The starting design is an antibody Fv, a pair of heavy and light variable domains, set against a bacterial response regulator receiver protein.

Target: MRILYVEDNPELRETIGMLLEGEGHEVVSCASAEEALELDAQQAFDLLVSDVSLPGLSGTDLARRLLEGDPLRWVVLCSGYDLGMYPAAWGPNVRTLLKPFDLEELEQLLGSINDAVAPPAAGA

Starting design: VH: EVQLQQSGAELVRPGSSVKISCKGSGYDFTEGVMNWVKQRPGQGLEWIGQISPGLGYTNYNGKFKGKATLTADKSSSTAYMQLSSLTSEDSAVYFCASLFYEDEVEFRFWGQGTSVTVSS VL: DIVLTQSPASLTVSLGQRATISCRASESLLKYNNNYLHWYQQKPGQPPKLLIYRASNLESGIPARFSGSGSRTDFTLTINPVEADDVATYYCQQDYTVSVTFGGGTKLEIK

The two are predicted to dock like this:
């Protein structure tokens, strides 16, 4: 998958970004929702993965803005508190991860999303 | 203070449509999720569906697909439910109930209910 | 859809006694550390009133004689001691999925 990853902590951003690339994803990382909006306007992404707690616009604000333009967009929100079913009311492809989550949780979620966005190649 | 104010009682004929409203105040209407619940006389609660007013995204109970249509007007902070092809089975009290962001609980805030009576 | 089965359908208790209402879910409602099961009280002519959220959390303004317990598929609402004001119908509700469902209700009466 081509993933837009939004995380304001530079060490986490680098570490998780490298782990996701190691799993075969193409990852574009940024530190803020504002930068993510600019990147999304310039490039196509299969998935947004965003921390909710960001400087400036929150990850939830970011998700809502991107969902206004594409209601079927895949979004994973990473939160330090339980968002309940609130984000699921925004679209069919919105998911959450509660911090702290382990890498297995993240891998399992992304694997299921990858299966949904990457159907078998035509003519294979 | 969060308040959900519903429109008044409706008396309607079979086969017609009705549109009832729920005005939300005391919170950011566009960040909430408005739910609709049906209750027939002497019976339990039945979820109809929900709308995210900021996005226009809706989810319906399959039983109410084709019966109920949920809309919202952000400028007036008002959610609407239209019921079509009315029959006596649609005679009920209809509640709106708001879910909104973060530490808030599902259906903490309820409207007062709107009675719909379908009679020939 | 997740089916919620409440029992009993009707319950009669004496003032000052303990009332126990059960709700069983067809699937686990546990996600992270939260069970997505809520309890409501409804009196005739009124909207439902939230009592307990996420299985065990007492809503602000609700008397401490109401409590919730349980996890995954089996949940209990306890009223102890029962007072005259508690005559009502009680519903459990889940929002573990976006497809919200309610239990069938339990009518509490005082003899």
């Amino acid at each position: 998958m081509r993933i837009l990853y939004v995380e304001d902590n530079p060490e986490l951003r680098e570490t998780i970004g490298m782990l996701l690339e190691g799993e075969g994803h193409e990852v574009v990382s940024c530190a803020s929702a504002e930068e993510a909006l600019e990147l999304d306007a310039q490039q196509a992404f299969d998935l947004l993965v965003s921390d909710v707690s960001l400087p400036g616009l929150s990850g939830t604000d970011l998700a809502r803005r991107l969902l206004e333009g594409d209601p079927l967009r895949w979004v994973v929100l990473c939160s330090g508190y339980d968002l309940g079913m609130y984000p699921a009311a925004w679209g069919p492809n919105v998911r959450t991860l509660l911090k702290p989550f382990d890498l297995e949780e993240l891998e399992q979620l992304l694997g299921s999303i990858n299966d949904a966005v990457a159907p078998p190649a035509a003519g294979a | 203070e969060v308040q959900l104010q519903q429109s008044g009682a409706e008396l309607v004929r079979p086969g017609s449509s009705v549109k009832i409203s729920c005005k939300g105040s005391g919170y950011d209407f566009t960040e909430g999720v408005m739910n609709w619940v049906k209750q027939r006389p002497g019976q339990g609660l039945e979820w109809i569906g929900q709308i995210s007013p900021g996005l226009g995204y809706t989810n319906y109970n399959g039983k109410f697909k084709g019966k109920a249509t949920l809309t919202a007007d952000k400028s007036s902070s008002t959610a609407y439910m239209q019921l079509s092809s009315l029959t006596s089975e649609d005679s009920a009290v209809y509640f709106c109930a708001s879910l909104f962001y973060e530490d808030e609980v599902e259906f903490r805030f309820w409207g007062q209910g709107t009675s719909v009576t379908v009679s020939s | 859809d997740i089916v919620l089965t409440q029992s009993p359908a009707s319950l009669t208790v004496s003032l000052g006694q303990r009332a126990t209402i059960s709700c069983r879910a067809s699937e686990s409602l546990l996600k992270y550390n939260n069970n997505y099961l809520h309890w409501y009280q409804q009196k005739p002519g009124q909207p439902p009133k939230l009592l307990i959220y996420r299985a065990s959390n007492l809503e602000s303004g609700i008397p401490a004689r109401f409590s919730g317990s349980g996890s995954r598929t089996d949940f209990t609402l306890t009223i102890n001691p029962v007072e005259a004001d508690d005559v009502a119908t009680y519903y459990c509700q889940q929002d573990y999925t976006v497809s919200v469902t309610f239990g069938g209700g339990t009518k509490l009466e005082i003899k």

Residues are numbered sequentially along each chain, not by an antibody scheme. The heavy chain lies against target Arg64, Tyr86, Ala89 and Trp90, while the light chain reaches target Leu98 and the loop around Asp82. Every structure and outcome here is a prediction, with no experimental affinity data behind it.

## Design 1: Heavy 53

What does heavy Pro53→Asn do in CDR-H2?

Result: It is expected to enhance affinity and is carried forward. Neither residue makes steady contact with the target, though light Val98 now rests against target Ala88. Removing proline may relax the loop, but the contacts give no direct explanation.

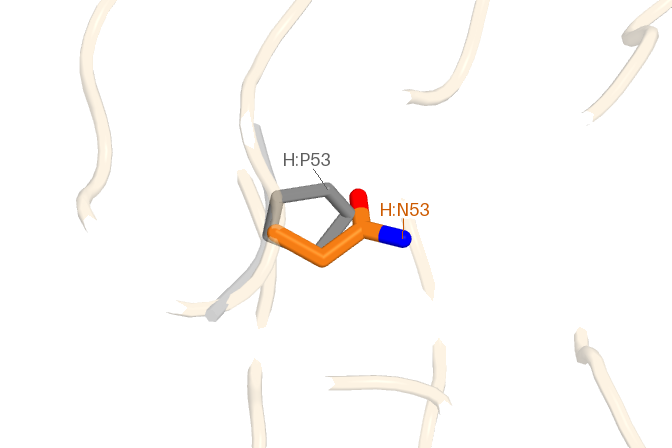
Heavy Pro53→Asn, old side chain gray and new orange, with no target residue (blue in other close-ups) near enough to draw. Only one of the repeated predictions is pictured each time, with dashes for its possible hydrogen bonds; some don't hold up in repeat predictions, and the text doesn't count them.

## Design 2: Heavy 101

How does heavy Tyr101→Leu fare in CDR-H3?

Result: Predicted binding is essentially unchanged, and tyrosine stays. The ring only grazes target Thr60 and Tyr86, and leucine makes no lasting contact, so there seems little to lose in this pose.

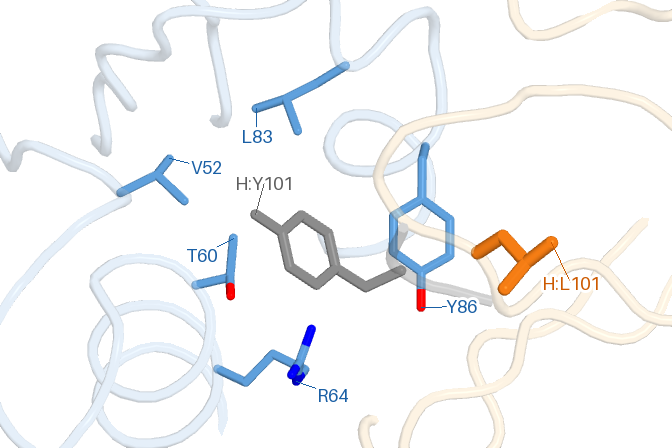
Heavy Tyr101→Leu with target Thr60, Arg64, Leu83 and Tyr86.

## Design 3: Light 36

What follows from light Tyr36→Asp in CDR-L1?

Result: The design is predicted to bind far more weakly and is dropped. Tyrosine hydrogen-bonds to target Asp82 and lies against Gly84, whereas the variant cannot be placed reliably. Aspartate probably lacks the reach, and its charge may repel Asp82.

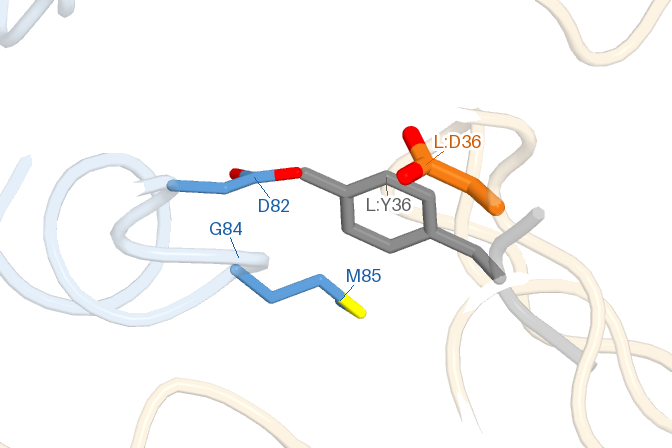
Light Tyr36→Asp with target Asp82, Gly84 and Met85.

## Design 4: Heavy 52 and light 32

What about heavy Ser52→Phe / light Tyr32→Gln, in CDR-H2 and CDR-L1?

Result: The pair is predicted to destabilize the complex greatly and is not kept. The serine brushes target Ala89 and Trp90, while the tyrosine leans on target Leu98 and hydrogen-bonds to the Thr96 backbone. The variant's pose is uncertain, and crowding by phenylalanine, loss of the tyrosine ring or both could be responsible.

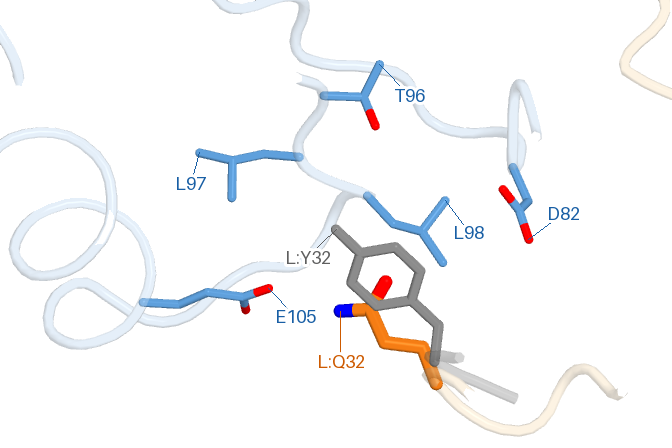
Light Tyr32→Gln, laid onto the earlier design's pose, with target Asp82, Thr96, Leu98 and Glu105.

## Design 5: Light 97

Does light Thr97→Met in CDR-L3 make a difference?

Result: It is expected to reduce affinity sharply, so threonine stays. Threonine only skims target Met85, and methionine yields no dependable pose. So faint a contact hardly explains the loss, though there may be no room for a longer side chain.

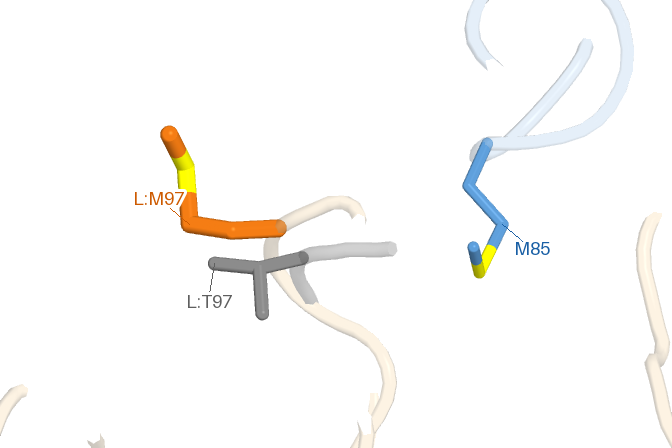
Light Thr97→Met with target Met85.

## Design 6: Light 36

How does light Tyr36→Ile compare with the best design so far?

Result: Binding is predicted to be much weaker, and the substitution is discarded. No trustworthy pose emerges. Since uncharged isoleucine suffers as aspartate does, the likely common cause is losing tyrosine's hydrogen bond to target Asp82 and its ring against Gly84.

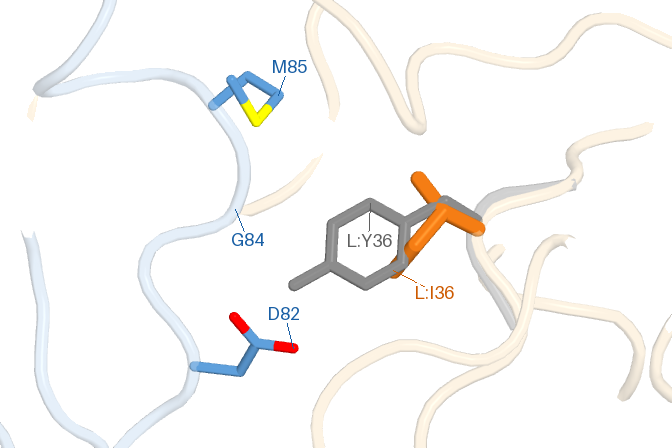
Light Tyr36→Ile, laid onto the earlier design's pose, with target Asp82, Gly84 and Met85.

## Design 7: Heavy 103 and light 54

What happens with heavy Asp103→Glu / light Arg54→Leu, in CDR-H3 and CDR-L2?

Result: Expected affinity stays about level, and neither is adopted. The aspartate touches target Tyr81, and the arginine lies against target Asp82 and hydrogen-bonds to its backbone. Neither replacement holds a steady contact, suggesting these interactions are dispensable here, unless the substitutions offset each other.

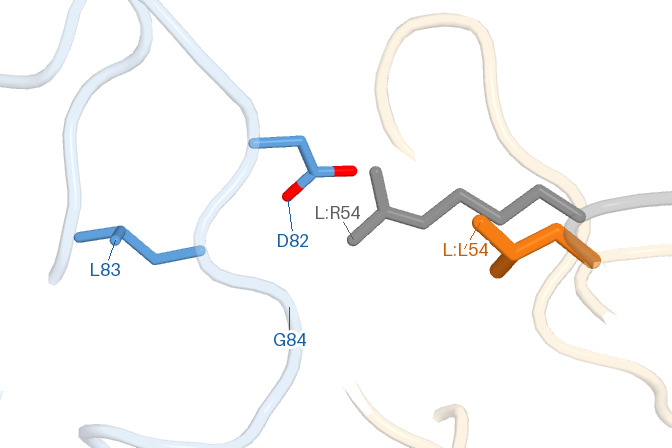
Light Arg54→Leu with target Asp82, Leu83 and Gly84.

## Design 8: Heavy 57 and light 34

What comes of heavy Tyr57→Thr / light Asn34→Thr, in CDR-H2 and CDR-L1?

Result: Together they are predicted to diminish binding severely and are set aside. The tyrosine spans target Ala89, Trp90, Gly91 and Pro92, and the asparagine hydrogen-bonds to target Asp82. Threonine may be too short for either role, but the variant has no reliable pose and the effects cannot be separated.

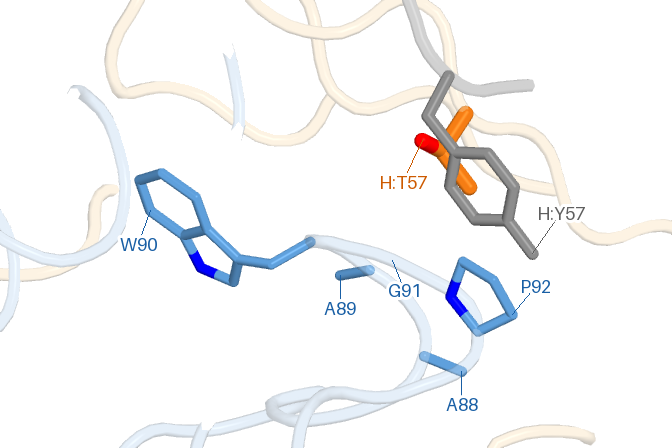
Heavy Tyr57→Thr with target Ala88 through Pro92.

## Design 9: Heavy 52 and light 97

How does the design respond to heavy Ser52→Asp / light Thr97→Asp?

Result: It is predicted to bind far more weakly, so both originals remain. The serine lightly touches target Ala89 and Trp90, as the threonine does target Met85. The variant's placement is unresolved, but charge beside these nonpolar groups could be costly at either site.

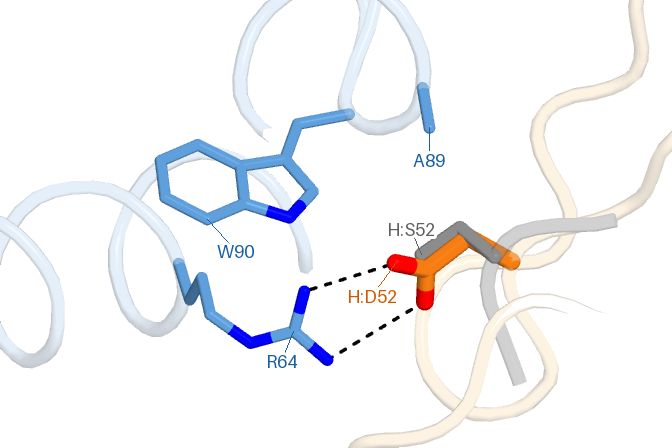
Heavy Ser52→Asp with target Arg64, Ala89 and Trp90.

## Design 10: Heavy 31 and 33

What does heavy Glu31→Lys / Val33→Ile do in CDR-H1?

Result: The pair is predicted to boost binding and gives the best design so far. Glutamate sits near the like charge of target Asp61, whereas lysine forms a salt bridge with it. Lysine keeps the backbone hydrogen bond to target Tyr86 and rests against Arg64, despite their shared positive charge.

Isoleucine, like valine, contacts target Tyr86 and Ala89, while light Tyr32 loses its hydrogen bond to the target Thr96 backbone. The charge reversal is a plausible contributor, but this design does not isolate it.

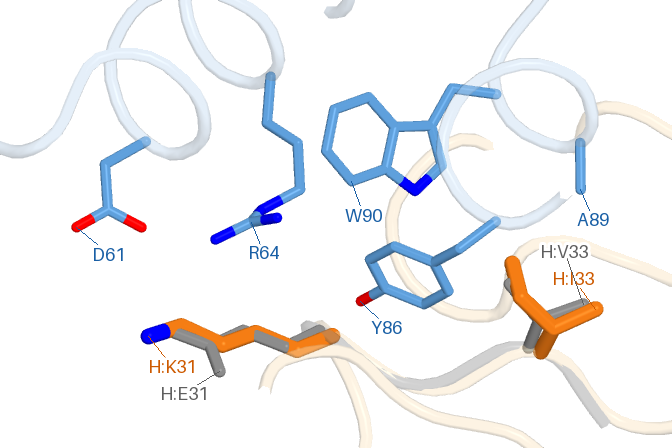
Heavy Glu31→Lys / Val33→Ile with target Asp61, Arg64, Tyr86, Ala89 and Trp90.

## Design 11: Light 95

What is the effect of light Asp95→Gly in CDR-L3?

Result: It is expected to reduce affinity and is left behind. Aspartate sits against target Met85, which glycine scarcely reaches. Lost packing or a floppier loop could account for this.

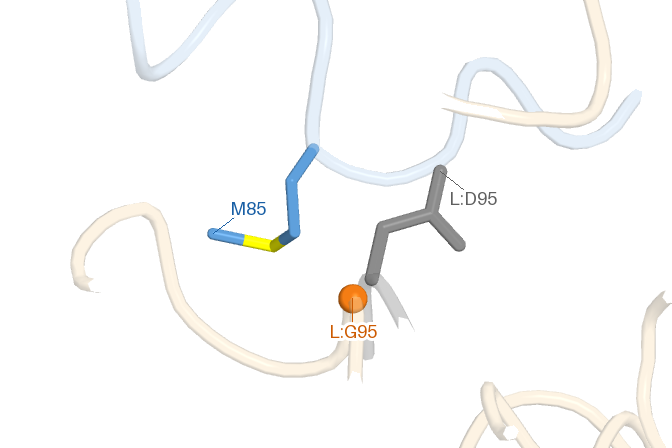
Light Asp95→Gly with target Met85.

## Design 12: Heavy 107

Where does heavy Phe107→Gln in CDR-H3 lead?

Result: This design is predicted to bind far more tightly and becomes the best design so far. Neither residue steadily touches the target, so the effect is probably indirect, perhaps a reshaped loop. Heavy Tyr101 now meets target Tyr81 and hydrogen-bonds to the backbones of Asp82 and Leu83. The gain comes even though heavy Lys31 loses its salt bridge to target Asp61.

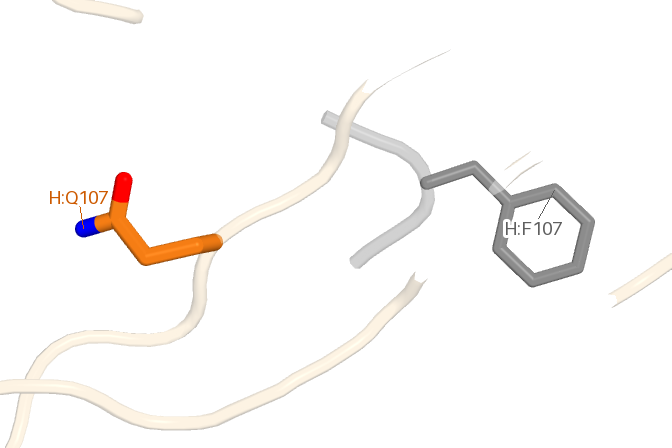
Heavy Phe107→Gln, the earlier binder laid onto this variant's pose, with no target residue near enough to draw.

## Design 13: Heavy 57

How does heavy Tyr57→Ile fare?

Result: A large destabilization of the complex is predicted, so tyrosine stays. Of the target stretch from Ala89 to Pro92, isoleucine retains only Trp90. Heavy Lys31 and Leu55 also lose their packing against target Arg64, as does light Tyr32 against target Asp82. The broad ring may help seat the whole antibody.

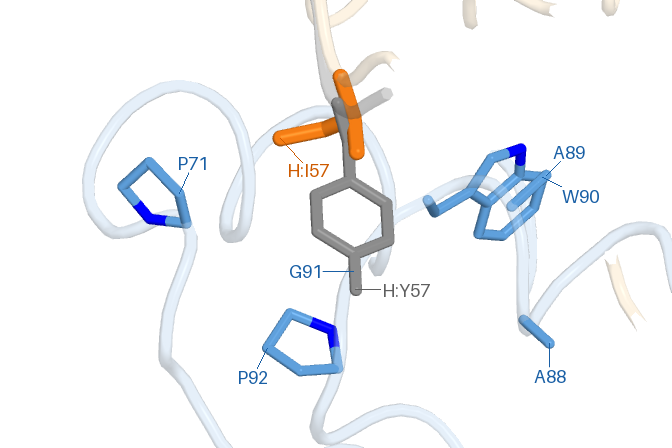
Heavy Tyr57→Ile with target Pro71 and Ala88 through Pro92.

## Design 14: Heavy 33

What happens when heavy Ile33→Val restores the starting residue?

Result: Predicted affinity is about the same, and isoleucine is retained. Both residues contact target Tyr86 and Ala89. Heavy Ser52 gains packing against target Trp90 and heavy Phe100 against target Tyr86, while light Tyr32 loses it against target Asp82. This suggests heavy Lys31 drove the gain in Design 10, although the background has since changed.

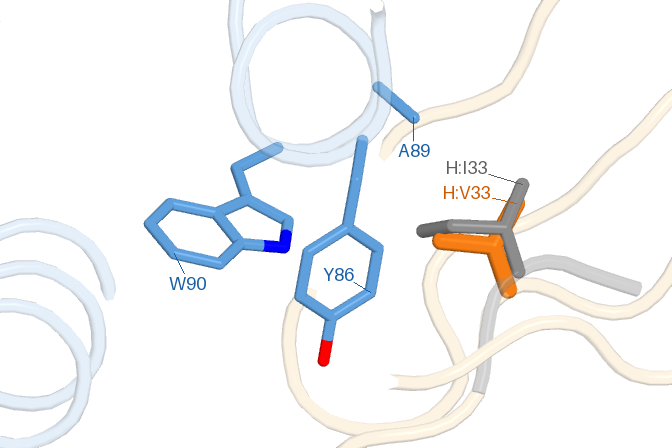
Heavy Ile33→Val with target Tyr86, Ala89 and Trp90.

## What this target wants

The best overall is Design 12, predicted to bind far more tightly than the start, with a confidently modelled interface. It carries heavy Glu31→Lys / Val33→Ile / Pro53→Asn / Phe107→Gln and an unchanged light chain.

Final design: VH: EVQLQQSGAELVRPGSSVKISCKGSGYDFTKGIMNWVKQRPGQGLEWIGQISNGLGYTNYNGKFKGKATLTADKSSSTAYMQLSSLTSEDSAVYFCASLFYEDEVEQRFWGQGTSVTVSS VL: DIVLTQSPASLTVSLGQRATISCRASESLLKYNNNYLHWYQQKPGQPPKLLIYRASNLESGIPARFSGSGSRTDFTLTINPVEADDVATYYCQQDYTVSVTFGGGTKLEIK

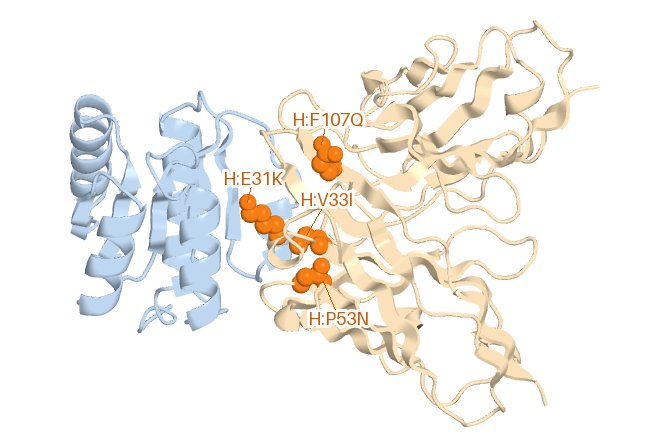
The final complex, target pale blue and binder pale orange, with side chains that differ from the start as orange spheres.

The predictions most clearly favor tyrosines at heavy 57, covering target Ala89 to Pro92, and at light 36, hydrogen-bonding to target Asp82. Heavy Tyr101 joins that target loop in the final pose, though leucine is tolerated earlier. Heavy Leu55 and light Tyr32 and Asn34 also line the interface, but none is tested alone.

Heavy 33 accepts valine or isoleucine against target Tyr86 and Ala89, and heavy 31 appears to prefer lysine to glutamate. Away from direct contact, the predictions favor heavy Asn53 and especially Gln107, probably through loop shape.

They disfavor smaller, nonaromatic residues at heavy 57 and light 36, glycine at light 95 and methionine at light 97. Bulk or negative charge at heavy 52 and negative charge at light 97 also look risky, though that evidence comes only from paired substitutions.